# Mutating an antibody Fv against a KTSC domain-containing protein

The target was a KTSC domain-containing protein from Chitinophaga, or possibly one domain of it: MPSSVIRTYHYDALHAVLRIVFVSGAVYDYEAVPESLYEEMKKTKSKGIFFNQYIKDRFKFSRRHDPHDHA

The starting Fv (heavy chain H: and light chain L:, each numbered sequentially) was: VH: EVQLQQSGAELARPGASVKLSCKASGYTFTSYVMQWVKQRPGQGLEWIGAISPGTGKTRYIQNFKGKATLTADKSSSTAYMQLSSLASEDSAVYYCARFDTSPDLYGMDYWGQGTSVTVSS VL: DIVMTQSPASLSMAIGEKVTIRCITSTDIDQIINWYQQKPGEPPKLLISEEGTRAPGVPSRFSSSGYGTDFVFTIENMLSEDVADYYCLQTFPYPLTFGGGTKLEIK

Predicted complex (target, then binder):
């Protein structure tokens, strides 16, 4: 099953930040994510399942963007 | 207050090496990645590379691999860039800049004053 | 490497006019783009970070919009203090790349 939650993701190897962009437009930055864990995420077919199992609730995060926010 | 103090102007001959410094104060040095940016006279900004002082990991744009070497000394909160095999095209101002990943930013929020390097025969 | 094509290279505007500067990217970068202002003899200054977020203290006449590959930076009501060089920067993971810059002058 494709991940319906995650639209795309990005990893900053120097800051160890995993950015998740959800289909809703919400953007979250997960902190102190090991590069090895990101590399495993790239290999998996279901990014949403991987996220729920290994990232969600395991790393501190910041919400970068809420699609309902105005600057 | 966050400050990035860069070393003084450098005069060098072709083929020499120089080592530029960027001393950080007012924040936890190992928590932010340090960027290095080149600007030739009258020209645009050119990203060279970056270093995580906490891990020692580096990234470089291809043009600067072999030209620039980035290091950091945690005990003195100082980042360094060594430029090797200097040529006339290396004459430029070199900036260090801190990259902030906080929710309000995600960019180079504090910059050093720049170090001028002049390569002349 | 992501190529940032910034236009125009130079621009002359009268006080009070709207300034528009574009960056076109060689690949989709979502909204992961910064805008910097640089005045002569000074280091660059961050004006707008990703998703169009103004840095602290930056006036509301500065804005940015766009998503994907086409981005626009705008100054409403040009002031004389806005004379500077402007650069876009993609902050998509490494290497970071700047646009070629735009020199903004008073007409």
């Amino acid at each position: 099953m494709p991940s319906s939650v995650i639209r795309t993701y990005h990893y900053d190897a120097l800051h160890a930040v995993l950015r998740i962009v959800f289909v809703s437009g919400a953007v979250y930055d997960y902190e102190a994510v090991p590069e090895s864990l990101y590399e495993e995420m790239k290999k998996t077919k279901s990014k949403g399942i991987f996220f729920n199992q290994y990232i969600k609730d395991r790393f501190k995060f910041s919400r970068r963007h809420d699609p309902h926010d105005h600057a | 207050e966050v400050q990035l103090q860069q070393s003084g102007a450098e005069l060098a001959r072709p083929g020499a090496s120089v080592k530029l410094s960027c001393k950080a104060s007012g924040y936890t040095f190992t928590s932010y990645v340090m960027q290095w940016v080149k600007q030739r006279p009258g020209q645009g900004l050119e990203w060279i590379g970056a270093i995580s002082p906490g891990t020692g990991k580096t990234r470089y744009i291809q043009n600067f691999k072999g030209k620039a070497t980035l290091t950091a000394d945690k005990s003195s909160s100082t980042a360094y860039m060594q430029l090797s095999s200097l040529a006339s095209e290396d004459s430029a101002v070199y900036y260090c800049a801190r990259f902030d990943t906080s929710p309000d930013l995600y960019g180079m929020d504090y910059w050093g004053q720049g170090t001028s390097v002049t390569v002349s025969s | 490497d992501i190529v940032m094509t910034q236009s125009p290279a130079s621009l002359s505007m009268a006080i009070g006019e709207k300034v528009t500067i574009r960056c076109i990217t060689s690949t989709d970068i979502d909204q992961i783009i910064n805008w910097y202002q640089q005045k002569p003899g000074e280091p660059p200054k961050l004006l707008i970070s990703e998703e169009g977020t103004r840095a602290p203290g930056v006036p509301s006449r500065f804005s940015s919009s766009g998503y994907g590959t086409d981005f626009v930076f705008t100054i409403e009501n040009m002031l004389s203090e806005d004379v500077a060089d402007y650069y876009c920067l993609q902050t998509f993971p490494y290497p970071l790349t700047f646009g070629g810059g735009t020199k903004l002058e008073i007409k």

All structures and changes in binding described here were predicted by computation, and none was measured.

Design 1. L:Q31E, in CDR-L1, left predicted binding about the same, and the starting Fv remained the running best. Neither glutamine nor glutamate kept a lasting contact with the target, so the added charge probably had no partner. Elsewhere, a backbone hydrogen bond from H:L105 to target R64 disappeared without evident cost.

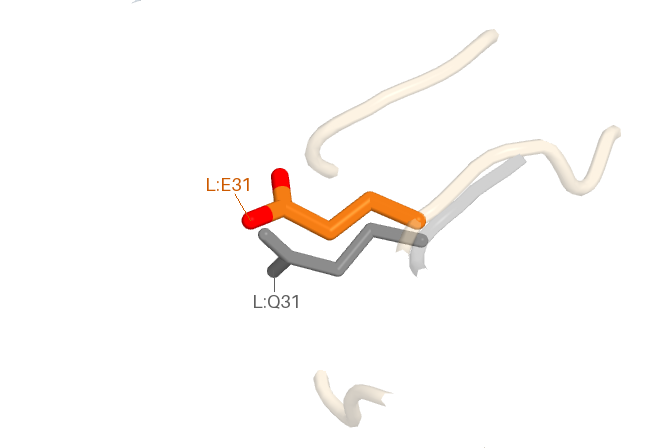
L:Q31E, with the old side chain gray and the new one orange; target residues, blue in close-ups, are too distant to appear here. These views use one predicted model apiece and draw its polar contacts as dashes; a bond that most other predictions lack is treated as absent in the text.

Design 2. H:V33I, in CDR-H1, gave a far poorer predicted binder than the running best and was discarded. Valine had rested against target L14 and H15, whereas the isoleucine variant could not be placed reliably on the target. The site may lack room for even one more carbon, though there were no dependable new contacts to confirm this.

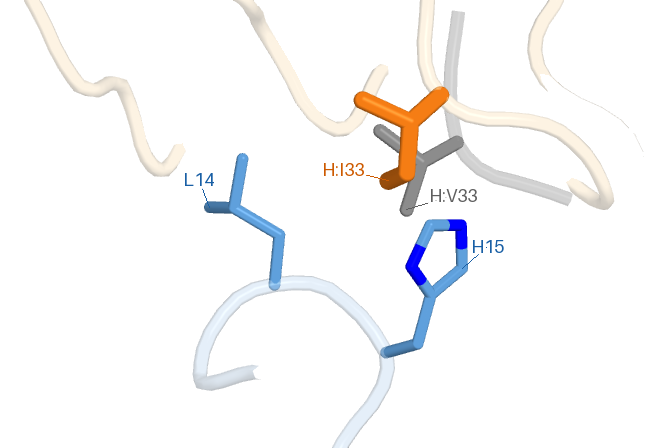
H:V33I beside target L14 and H15.

Design 3. L:Y94F, in CDR-L3, underperformed the running best in silico and was not kept. The ring still lay against target D12 and L14, but removing the hydroxyl removed the hydrogen bond to D12. The backbone bond between H:L105 and target R64 also went. Since design 1 had tolerated that second loss, the missing hydroxyl, a good donor to a carboxylate, was the likelier cause.

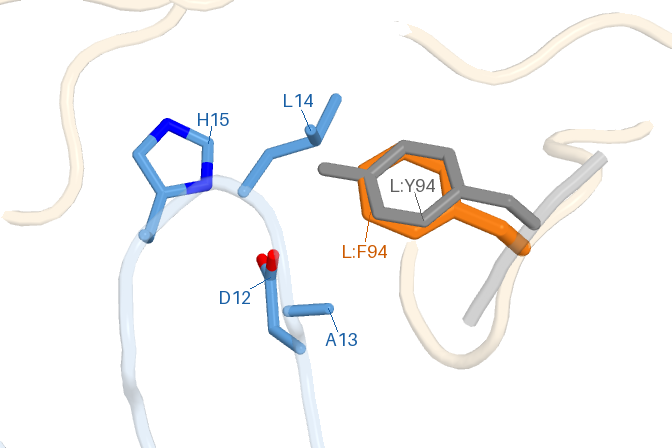
L:Y94F with target D12, A13, L14 and H15.

Design 4. With H:S102Y in CDR-H3, the Fv was expected to be a weaker binder than the running best, so serine stayed. Serine had formed a backbone hydrogen bond with target R64, while tyrosine leaned on target S62 instead. A bulky side chain can shift a loop's main chain, and the new packing apparently did not repay the disturbance.

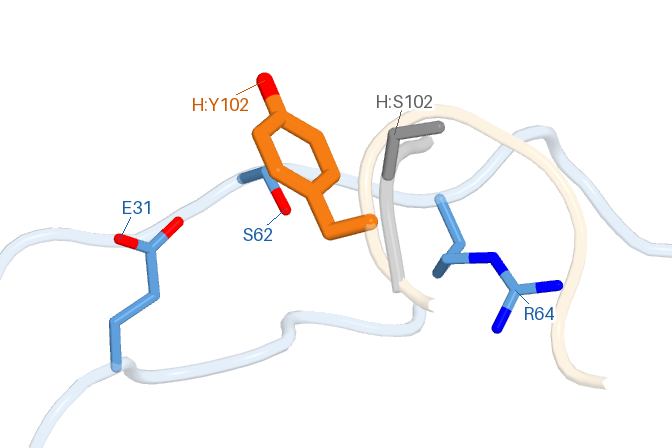
H:S102Y with target E31, S62 and R64.

Design 5. H:V33H, in CDR-H1, made the Fv much less likely to bind, by the model, and the running best stood. No trustworthy arrangement of the complex emerged to show what became of valine's contacts with target L14 and H15. Both a larger aliphatic residue and a larger polar ring had now fared badly, suggesting a limit on size.

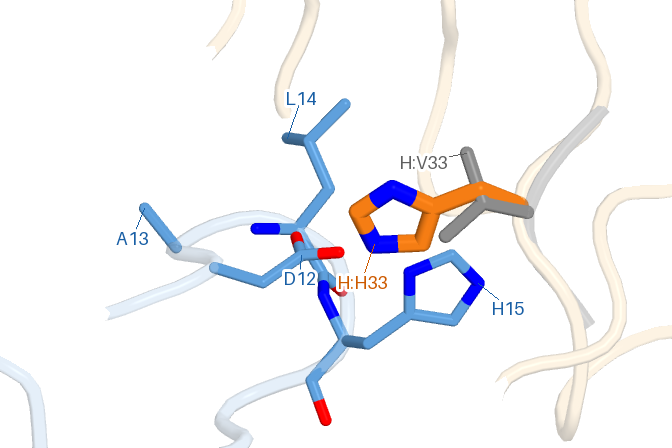
H:V33H overlaid on the earlier design's pose, with target D12, A13, L14 and H15.

Design 6. L:F92H, in CDR-L3, brought a large predicted loss against the running best and was dropped. Phenylalanine had sat against target H10, but the variant's position on the target was too uncertain to assign contacts. Histidine keeps a flat ring while adding polarity, so one possible reading is that this position needed a nonpolar surface.

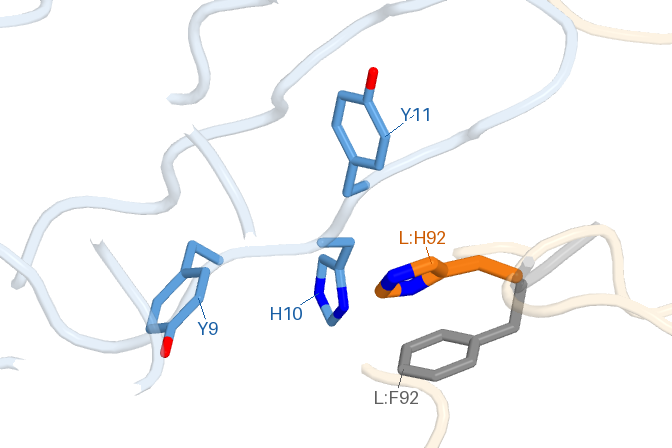
L:F92H overlaid on the earlier design's pose, with target Y9, H10 and Y11.

Design 7. H:I51Y, in CDR-H2, performed about as well as the running best in silico and was not carried forward. Isoleucine had only grazed target L14, and tyrosine made no persistent contact. With so little interaction either way, this side chain seemed peripheral to the interface.

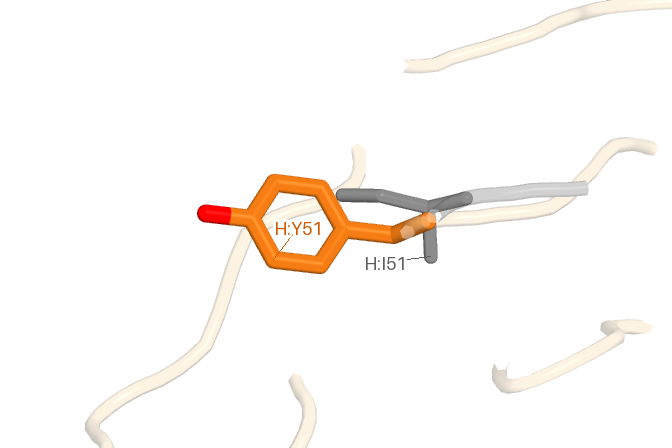
H:I51Y, with no target residue near enough to draw.

Design 8. H:S52N, in CDR-H2, gave a better predicted binder, which became the running best. Serine had scarcely reached target L14, whereas asparagine formed a hydrogen bond to its backbone. The longer side chain, with an amide able to donate or accept, probably bridged a gap that serine could not. It added a polar anchor on a residue that the Fv already held through packing.

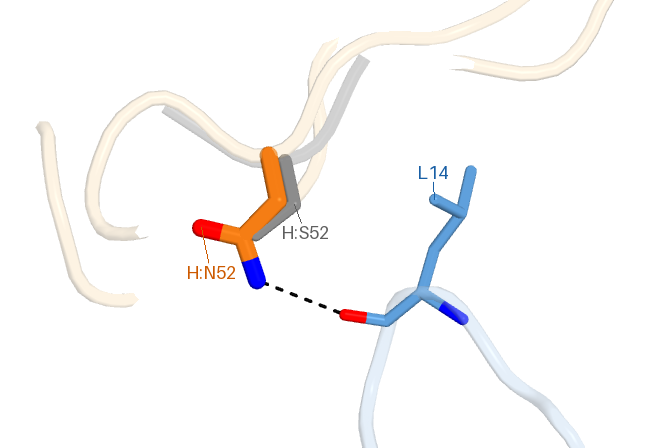
H:S52N beside target L14.

Design 9. H:P103I, in CDR-H3, made no clear difference to predicted binding, so the running best still carried H:S52N alone. In that design, proline had a backbone hydrogen bond with target R64. Isoleucine exchanged it for packing against target D29, S62, R63 and R64. The two effects may have cancelled, since a nonpolar side chain often gains little from a polar, charged surface.

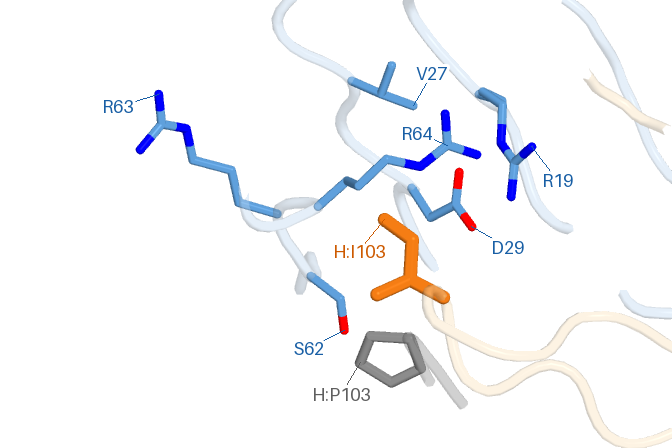
H:P103I among target R19, V27, D29, S62, R63 and R64.

Design 10. L:P93D, in CDR-L3, underperformed the running best by a wide margin in silico and was rejected. Proline had made no stable contact with the target, and aspartate only brushed target H10, but the surroundings changed. The hydrogen bonds from L:D30 to target H10 and from framework residue L:Y67 to target R7 were lost, while L:F92 left target Y11 and gained a backbone hydrogen bond to H10. Proline restricts the backbone, so its contribution may have been to hold the loop in shape.

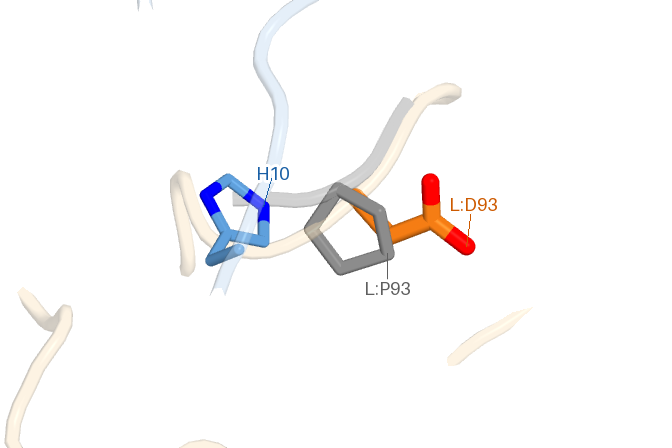
L:P93D near target H10.

Design 11. L:Q31E, now tested alongside H:S52N, was about as likely to bind as the running best, by the model, and was not adopted. Again, neither side chain engaged the target consistently. A new contact between L:E51 and target P67 brought no apparent benefit.

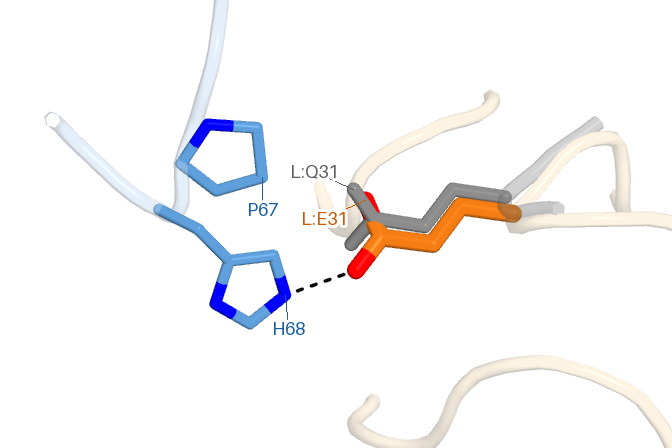
L:Q31E with target P67 and H68.

Design 12. L:Y94V, in CDR-L3, was expected to give a weaker binder than the running best, and tyrosine was retained. Valine still touched target L14 but lost both the packing and the hydrogen bond with target D12. H:A50 came into contact with L14, while H:N52 lost its bond to that residue's backbone. Together with design 3, this suggested that a nonpolar side chain was not enough here, as both replacements left D12 without the tyrosine hydroxyl.

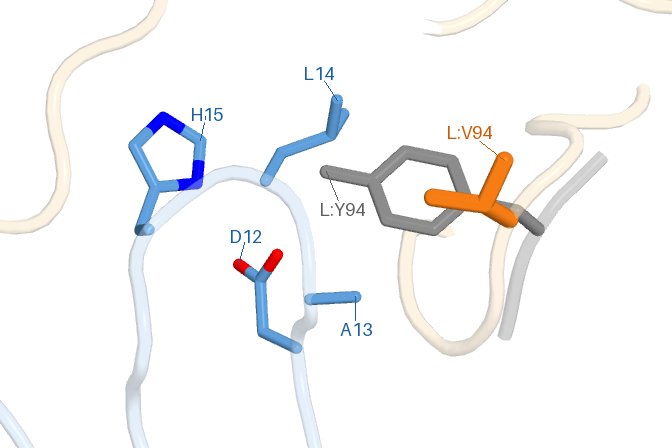
L:Y94V with target D12, A13, L14 and H15.

Design 13. L:D30Y, in CDR-L1, produced a predicted loss, leaving the running best unchanged. Aspartate's hydrogen bond to target H10 gave way to tyrosine packing against target V21. L:I32 moved from target H10 to R19, and the hydrogen bonds from H:Y106 to target D12 and from L:Y67 to target R7 broke. In return, H:K57 formed a salt bridge with target E35, and L:Q31 a hydrogen bond with target H65. Changes across both chains suggested that the large ring had pushed the Fv into a less favorable seating.

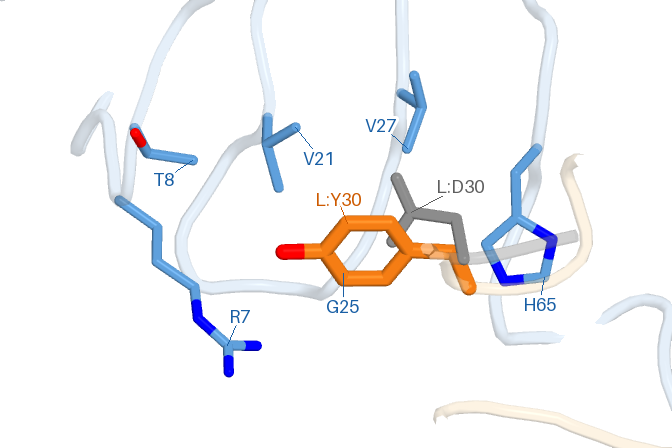
L:D30Y, with the old binder overlaid on the new pose, near target R7, T8, V21 and H65.

Design 14. L:E50Q, in CDR-L2, yielded a poorer predicted binder than the running best and was set aside. Glutamate had formed salt bridges with target R19 and R64, whereas glutamine managed only a hydrogen bond to R19. Target R64 also lost its backbone bond with H:S102 and its packing with H:Y106, although L:I32 gained contact with target R19 and L:F92 with target V17. Because the two side chains are nearly the same size, the missing negative charge was the likely explanation.

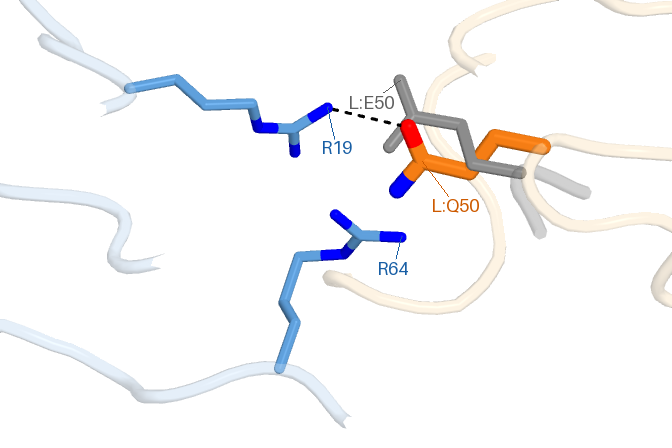
L:E50Q with target R19 and R64.

Design 15. L:F92I, in CDR-L3, outperformed the running best in silico and was carried forward with H:S52N. In the preceding best design, phenylalanine had spread over target H10, Y11, D12 and R19, while isoleucine settled against D12 alone. The contacts therefore did not explain the predicted gain. A compact nonpolar side chain may have fitted more comfortably, which would also agree with the poor result for polar histidine in design 6.

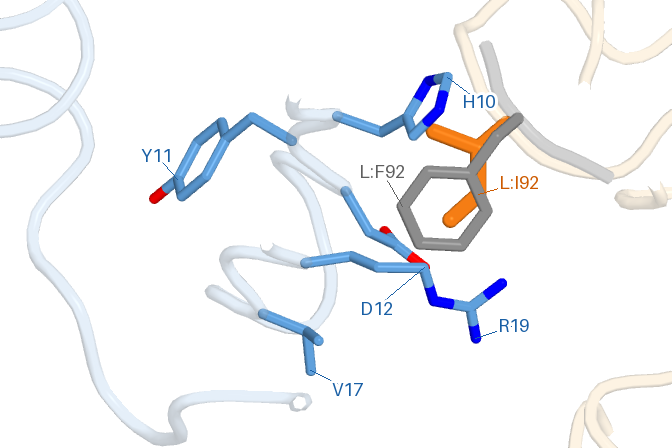
L:F92I with target H10, Y11, D12, V17 and R19.

Design 16. L:P93D, now next to L:I92, left the Fv far less likely to bind than the new running best, by the model, and proline stayed. Neither residue held a contact with the target, but L:I92 shifted from target D12 to H10. That small change hardly accounted for so large an effect. The repeated result was consistent with a structural role for proline, though an unfavorable negative charge could not be excluded.

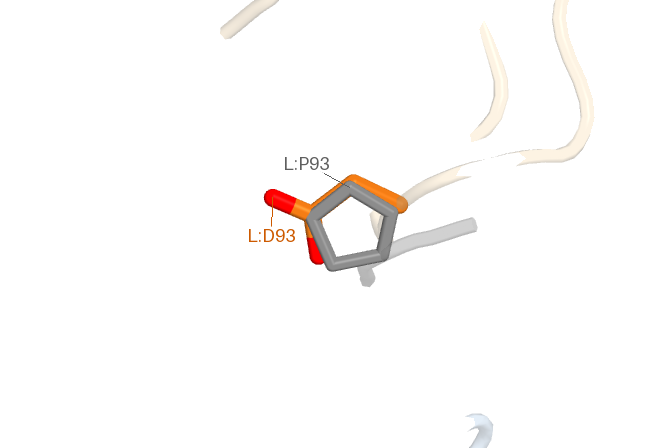
L:P93D, with no target residue within drawing range.

Design 17. L:D30Y, added to H:S52N/L:F92I, was expected to give a much weaker binder than the running best and was not kept. As in design 13, the hydrogen bond to target H10 was traded for contact with target V21, L:I32 moved from target H10 to R19, and H:Y106 and L:Y67 lost their bonds to target D12 and R7, respectively. The salt bridge from H:K57 to target E35 reappeared and L:E51 met target R64, but these contacts apparently could not replace the original network.

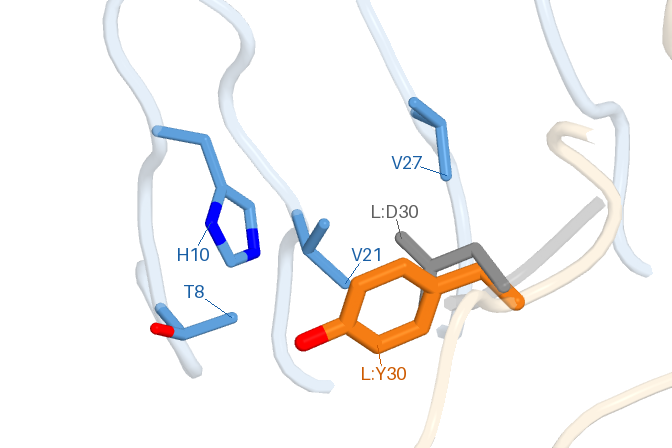
L:D30Y, with the old binder overlaid on the new pose, near target T8, H10, V21 and V27.

The overall best was design 15, carrying H:S52N/L:F92I: VH: EVQLQQSGAELARPGASVKLSCKASGYTFTSYVMQWVKQRPGQGLEWIGAINPGTGKTRYIQNFKGKATLTADKSSSTAYMQLSSLASEDSAVYYCARFDTSPDLYGMDYWGQGTSVTVSS VL: DIVMTQSPASLSMAIGEKVTIRCITSTDIDQIINWYQQKPGEPPKLLISEEGTRAPGVPSRFSSSGYGTDFVFTIENMLSEDVADYYCLQTIPYPLTFGGGTKLEIK

It was a far better predicted binder than the starting Fv, and its interface was modelled with moderate confidence.

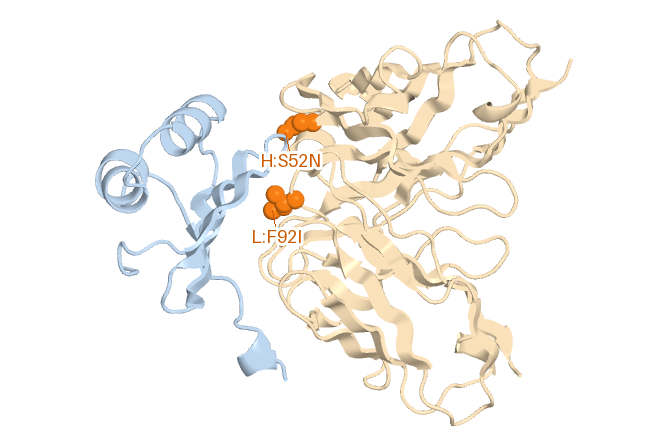
The whole final complex, with the target pale blue, the binder pale orange and the side chains changed by H:S52N/L:F92I as orange spheres.

The predictions favored a binder that gripped the target from H10 to H15 while pairing with the target's R19 and R64. Around target L14 and H15, this meant a small valine at H:33 and an asparagine at H:52 long enough to reach the backbone. Target D12 was best served by a tyrosine hydroxyl at L:94 and a compact nonpolar isoleucine at L:92. Acidic side chains were preferred at L:30, facing target H10, and at L:50, bridging the two arginines. H:R59, H:F99, H:T101, H:Y106, L:I32 and L:Y67 also contacted the target but were never varied, so their preferences remained unknown.

The predictions argued against enlarging H:V33, placing tyrosine at L:30 or H:102, placing histidine at L:92, removing the hydroxyl of L:Y94 or the charge of L:E50, and exchanging L:P93 for aspartate. The mutations tried at L:31, H:51 and H:103 made little difference. Overall, the model favored modest changes in fit that preserved the hydrogen bonds to target H10 and D12 and the salt bridges to target R19 and R64.